Q: The target is the 50S ribosomal protein L7ae-like protein from Clostridiaceae: MTDRLEGKKVVGLKQSIKAIRNNMDKKIYLAKDCDGKILKQIEDAADGRTLENIVYVDTMKELGTLCGIDVGATIAVVLHEQE

The starting design is a 71-residue minibinder: SNAERAAERFFSALLKILVPLLEKAKSASEAYGYMNIAKAIVAANLGGDDRENYSDFVEEIVERYLKKRAQ

Folding the sequences together gives this model.
């Protein structure tokens, strides 16, 4: 429980890019052992906006655990909540 | 957040079935068959944003597996 991401999130590249394009990324979690092209893809999705809230996680396995799943994740994004 | 935890538990249980099947798949066609079944199970059990997110993530897992086989 204490090692799990809090709040609404998306997991995986496709939905993370969608969130970043929509400026919904409150915090971005990126696995250090994933494909190096993923960082460029999320920077392109930001379309010139500086991504200041990237947390690097050592492995995809660790990020998967943070997301509450038994498979490695390359990226996850915690979303801004709207009230 | 109880709904978020429930979705995580459901998806983890699904992955415990899907991943071994992908590891034993003998062809890309068989792997895509498992993908389609897993996506159908997600669509039947999750709603809203969770359905879209986890359905897309199933695709990413299968593509990850196929990429490893090509190496």
């Amino acid at each position: 429980m204490t090692d799990r991401l809090e709040g609404k999130k998306v997991v995986g590249l496709k939905q993370s890019i969608k969130a970043i394009r929509n400026n919904m990324d409150k915090k971005i979690y990126l696995a250090k052992d994933c494909d190096g092209k993923i960082l460029k893809q999320i920077e392109d999705a930001a379309d010139g906006r500086t991504l200041e809230n990237i947390v690097y996680v050592d492995t995809m396995k660790e990020l998967g655990t943070l997301c509450g799943i038994d498979v490695g994740a390359t990226i996850a994004v915690v979303l801004h909540e709207q009230e | 957040s109880n709904a978020e935890r429930a979705a995580e538990r459901f998806f983890s249980a699904l992955l415990k079935i899907l991943v071994p099947l992908l590891e034993k798949a003998k062809s890309a066609s068989e792997a895509y068959g498992y993908m389609n079944i897993a996506k159908a199970i997600v669509a039947a059990n999750l709603g809203g944003d969770d359905r879209e997110n986890y359905s897309d993530f199933v695709e990413e897992i299968v593509e990850r597996y196929l990429k490893k086989r090509a190496q």

Where do they meet?

A: Binder helices 1 and 3 face the target. It offers positive side chains (R4, K8, K9, K14, K18), accessible backbone around L13 and K14, and a loop from G68 to T74 where hydrophobic I69 and V71 flank acidic D70. Every structure and outcome here is computed rather than measured. Each variant is compared with the reference, the best design so far.

Q: Which binds more strongly, E4->Q + D50->L or the starting design?

A: The variant is predicted to be stronger and becomes the reference. In binder helix 1, E4 hydrogen-bonds to the backbone of target K8, whereas Q4 reaches that of G7 and K9. Binder position 50, in helix 3, makes no steady contact either way, and neighbouring D49 stops packing against target K8. Neither change can be credited alone.

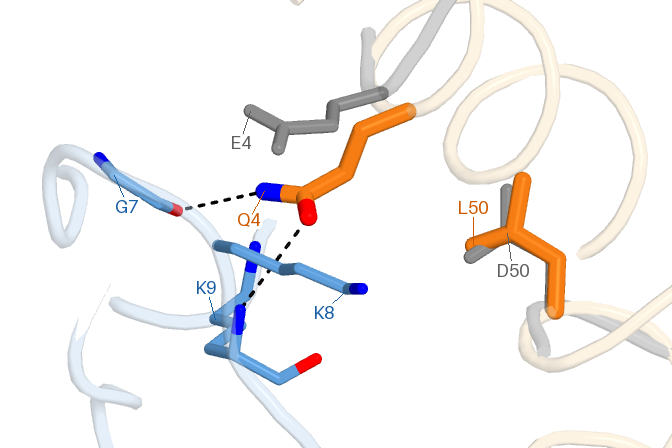
E4->Q + D50->L with target G7, K8 and K9; old side chains are gray, new ones orange and target residues blue. Throughout, dashed lines are the polar contacts of just the one model drawn; only those that persist from model to model count as bonds in the text.

Q: Does D56->Q make the binder less effective?

A: Yes, predicted binding is weaker. D56, in binder helix 3, forms a salt bridge with target K14 and a hydrogen bond with Q15. Glutamine only rests against target Q15, suggesting that the negative charge matters here.

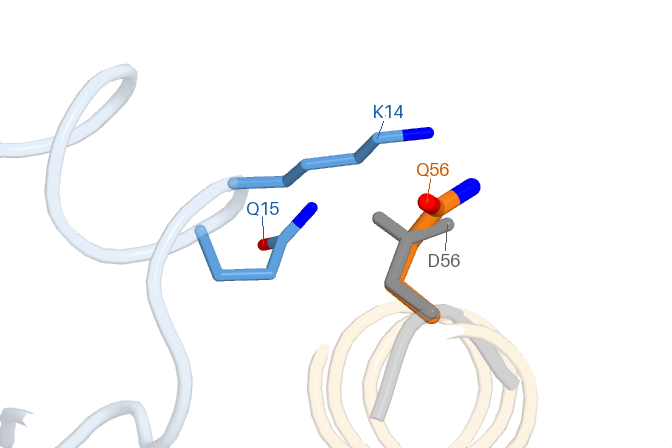
D56->Q with target K14 and Q15.

Q: Is E8->R + N36->D worth pursuing?

A: No, it is expected to bind worse. E8, in binder helix 1, forms salt bridges with target R4 and K9, and arginine puts a positive charge beside both. That is the likely cause, since binder position 36, in helix 2, has no steady contact before or after, though this pair cannot separate the effects.

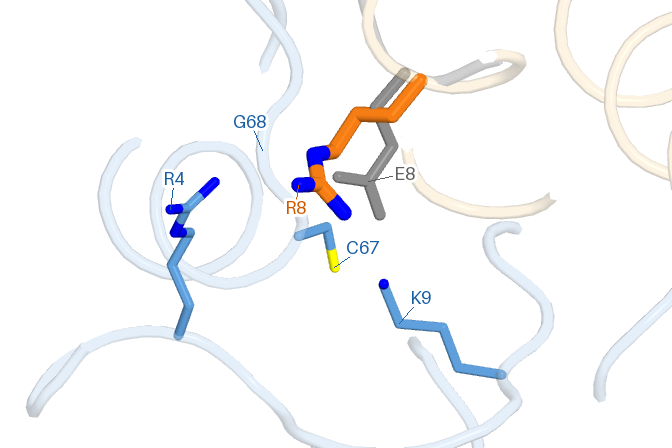
E8->R with target R4, K9, C67 and G68.

Q: Any binding benefit from E8->D?

A: None; it is a predicted liability. Aspartate keeps the salt bridges to target R4 and K9 but loses the packing against G68. It is one carbon shorter, so reach seems to matter as well as charge.

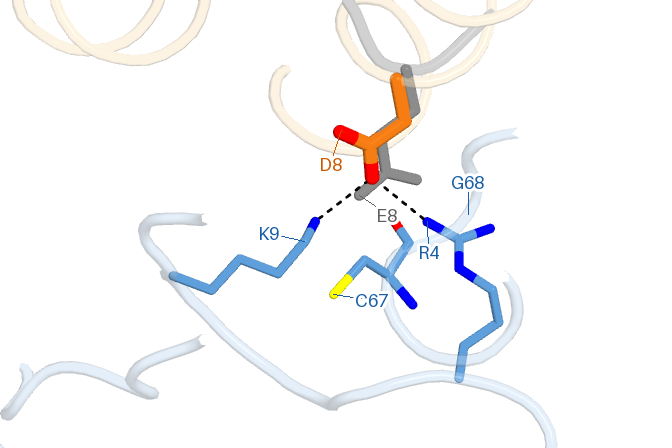
E8->D with target R4, K9, C67 and G68.

Q: Is A3->S a favourable change?

A: Yes, it is computed to be favourable and joins the reference. Neither alanine nor the more polar serine holds a target contact from this spot early in binder helix 1, so the contacts do not explain the gain.

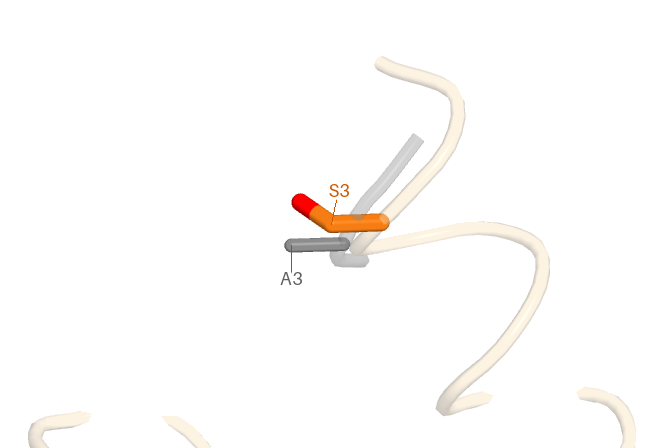
A3->S, with no target residue near enough to draw.

Q: How does E60->S rank against the reference?

A: The reference is predicted to bind far more strongly. E60, in binder helix 3, lies against target G12 and L13 and hydrogen-bonds to the backbone of L13 and K14. A carboxylate suits the exposed NH groups at the start of a helix, and serine is probably too short to substitute. The variant's placement is uncertain, so its contacts cannot be described.

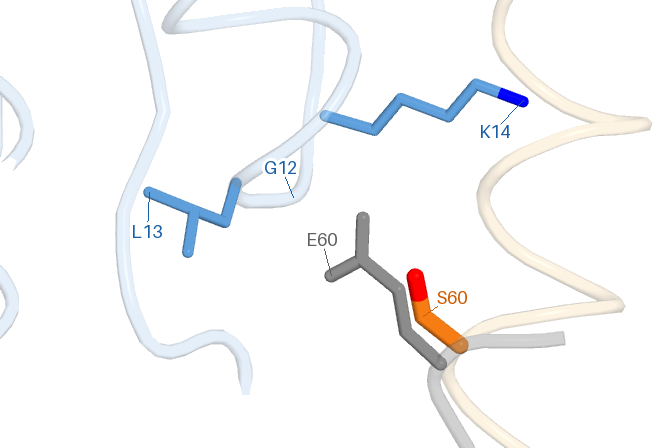
E60->S with target G12, L13 and K14.

Q: Does R64->V weaken binding?

A: Yes, greatly, in the prediction. R64, in binder helix 3, leans on target M60 and donates a hydrogen bond to the backbone of G72. Short, nonpolar valine keeps neither contact. Binder F57 gains contact with target V71, but binder Q4 and Y54 lose their hydrogen bond to target G7 and packing against V11, respectively.

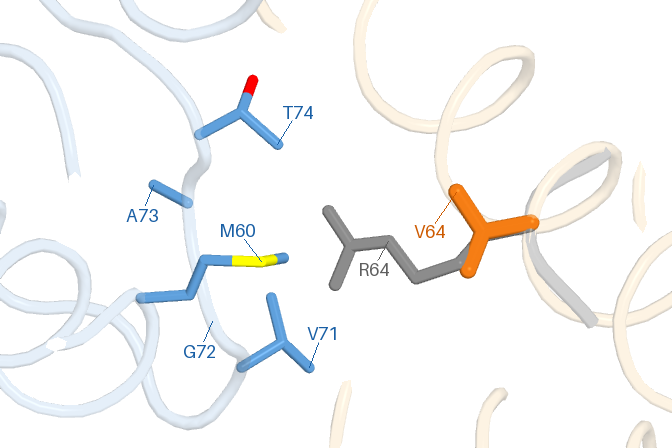
R64->V with target M60 and V71 through T74.

Q: Is E60->A worth taking further?

A: No, modelled binding is far worse. Alanine has no lasting target contact, and the binder's Q4 and Y54 again lose those interactions. Together with the serine result, this suggests that glutamate's reach to the target backbone is central.

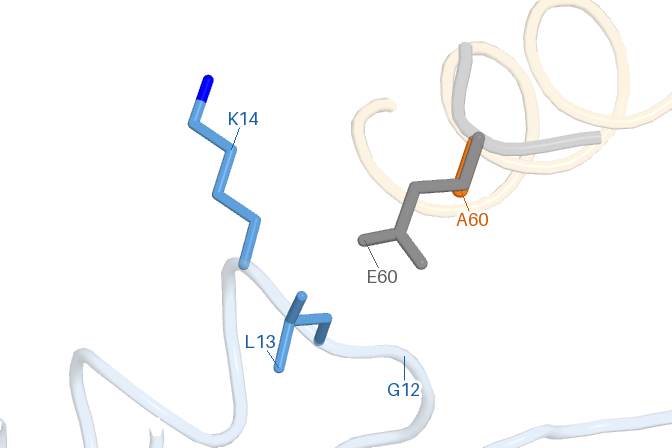
E60->A with target G12, L13 and K14.

Q: Is anything gained from V19->L + D56->F?

A: No, the pair is a large predicted liability. Binder F56 lies against target K14 and Q15 but cannot make aspartate's salt bridge or hydrogen bond. Position 19, in binder helix 1, shifts from grazing target V71 to grazing D70. Some new contacts form along that loop, but binder S12 and K16 lose a hydrogen bond and a salt bridge to target D70. Either change, or both, could be responsible.

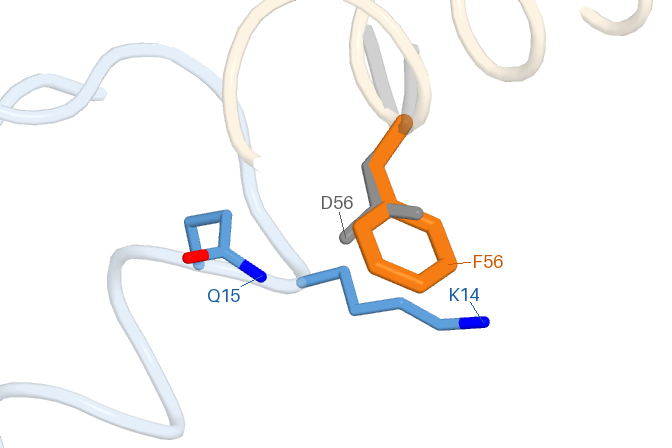
D56->F with target K14 and Q15.

Q: Does P20->R count as favourable?

A: Yes, the prediction favours it, and it is carried forward. Position 20, in binder helix 1, has no steady target contact with either residue, although binder S12 now packs against target I69. Proline disrupts helical hydrogen bonding, so replacing it may let the helix sit better.

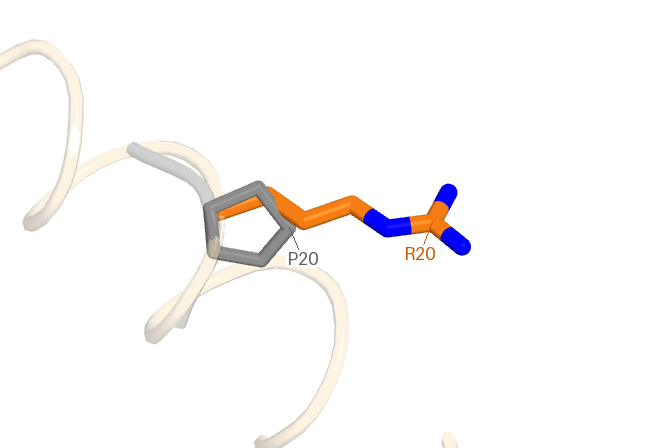
P20->R, with no target residue near enough to draw.

Q: Which is stronger, Y54->M or the reference?

A: The reference, by prediction. At this position in binder helix 3, tyrosine and methionine both only brush target V11, which leaves the loss unexplained.

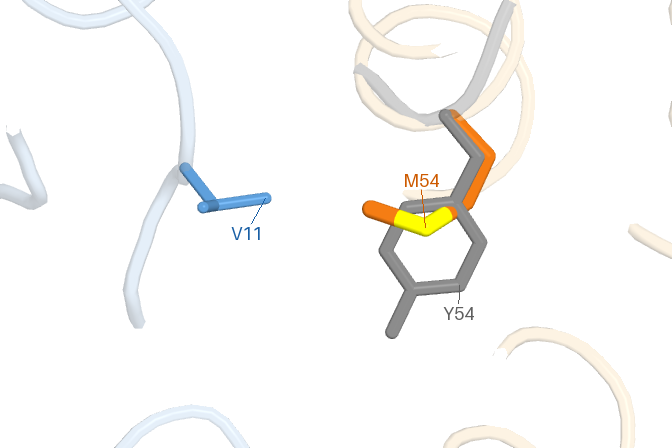
Y54->M with target V11.

Q: Is the binder less effective with A13->D?

A: No, it is expected to be about equally effective, and the reference keeps alanine. Neither residue engages the target from this position in binder helix 1, so the added charge apparently finds no partner.

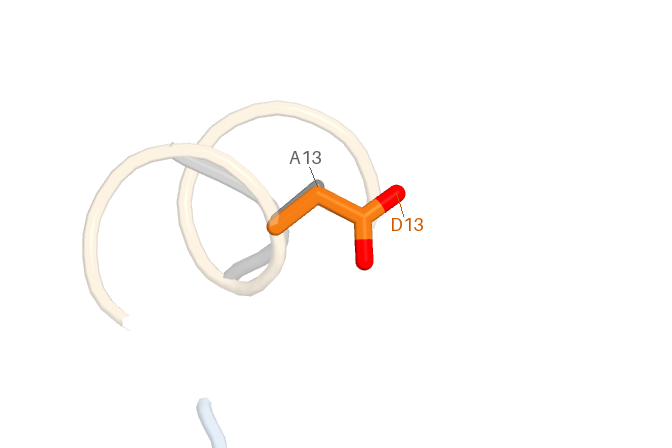
A13->D, with no target residue near enough to draw.

Q: Does R64->Q merit pursuing?

A: No, computed binding is worse. Glutamine only skims target M60 and T74 and lacks arginine's hydrogen bond to the backbone of G72. Although it can donate hydrogen bonds, it is probably too short to make this one.

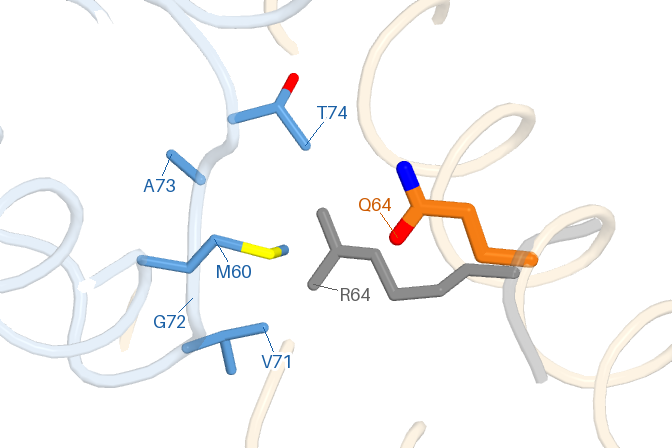
R64->Q with target M60 and V71 through T74.

Q: Any benefit from E8->Y + L15->M?

A: None; predicted binding falls sharply. Binder Y8 hydrogen-bonds to target K9 but gives up the salt bridges and the contact with G68. In binder helix 1, L15 touches target I69 and V71, while methionine keeps only V71. Binder Q4 also loses its bond to target G7, and binder R64 its packing against target M60. Losing E8 plausibly contributes, but the changes' shares are unknown.

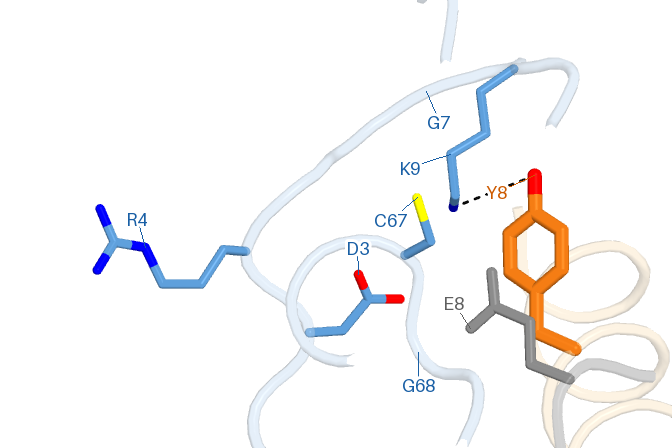
E8->Y with target residues including R4, K9 and G68.

Q: Is L15->A + V58->I favourable?

A: It is modelled as roughly neutral, so the reference stays. Binder A15 keeps contact with target V71 but loses I69, and position 58 in binder helix 3 makes no steady contact either way. Binder K16 loses its salt bridge to target D70, while binder Q4 gains a bond to target K9's backbone. Binder F11 and F57 now reach target I69 and V71, respectively, perhaps making up for the missing leucine.

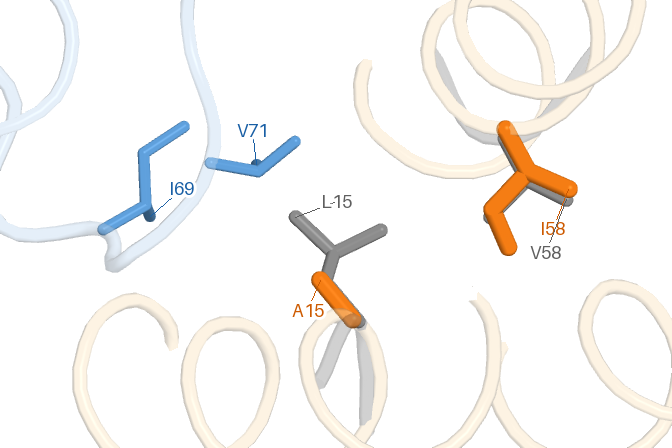
L15->A + V58->I with target I69 and V71.

Q: How does E8->R alone compare with the reference?

A: The reference is predicted to bind more strongly. Arginine loses the salt bridges to target R4 and K9 and the contact with G68, and it sits near K9's like charge. The binder's Q4 bond to target G7 and R64 packing against target M60 also go. The charge reversal is thus unfavourable even without N36->D.

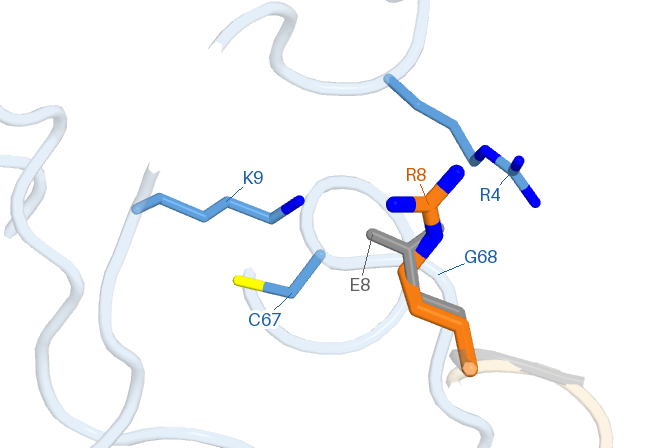
E8->R with target R4, K9, C67 and G68.

Q: Which design is best overall?

A: The one carrying A3->S + E4->Q + P20->R + D50->L: SNSQRAAERFFSALLKILVRLLEKAKSASEAYGYMNIAKAIVAANLGGDLRENYSDFVEEIVERYLKKRAQ

It is predicted to bind far better than the starting design, and its interface is modelled with confidence.

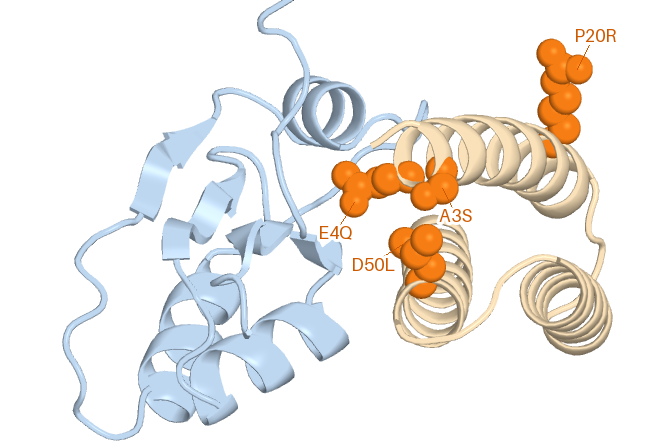
The final complex, with the target pale blue, the binder pale orange and side chains that differ from the start as orange spheres.

Q: What does this target want from a binder?

A: The predictions favour well-placed acids on the binder: E8 between target R4 and K9, D56 beside target K14 and Q15, and E60 at the backbone of target L13 and K14. They also favour the binder's long R64, reaching target M60 and G72.

Around these, binder F57, I61 and L15 cover a hydrophobic surface that includes target V11, I69 and V71, although L15->A is tolerated alongside V58->I. Binder S12 and K16 pair with target D70, binder E52 with target Q15 and K18, and binder N53 with the backbone of target V11. Apart from L15, these roles rest on modelled contacts alone.

The predictions argue against shortening binder positions 8, 60 or 64, removing the negative charge at 8 or 56, or replacing Y54 with methionine. They favour keeping that core and adjusting its surroundings, where S3, R20 and the Q4 and L50 pair improve predicted binding, though only Q4 steadily touches the target.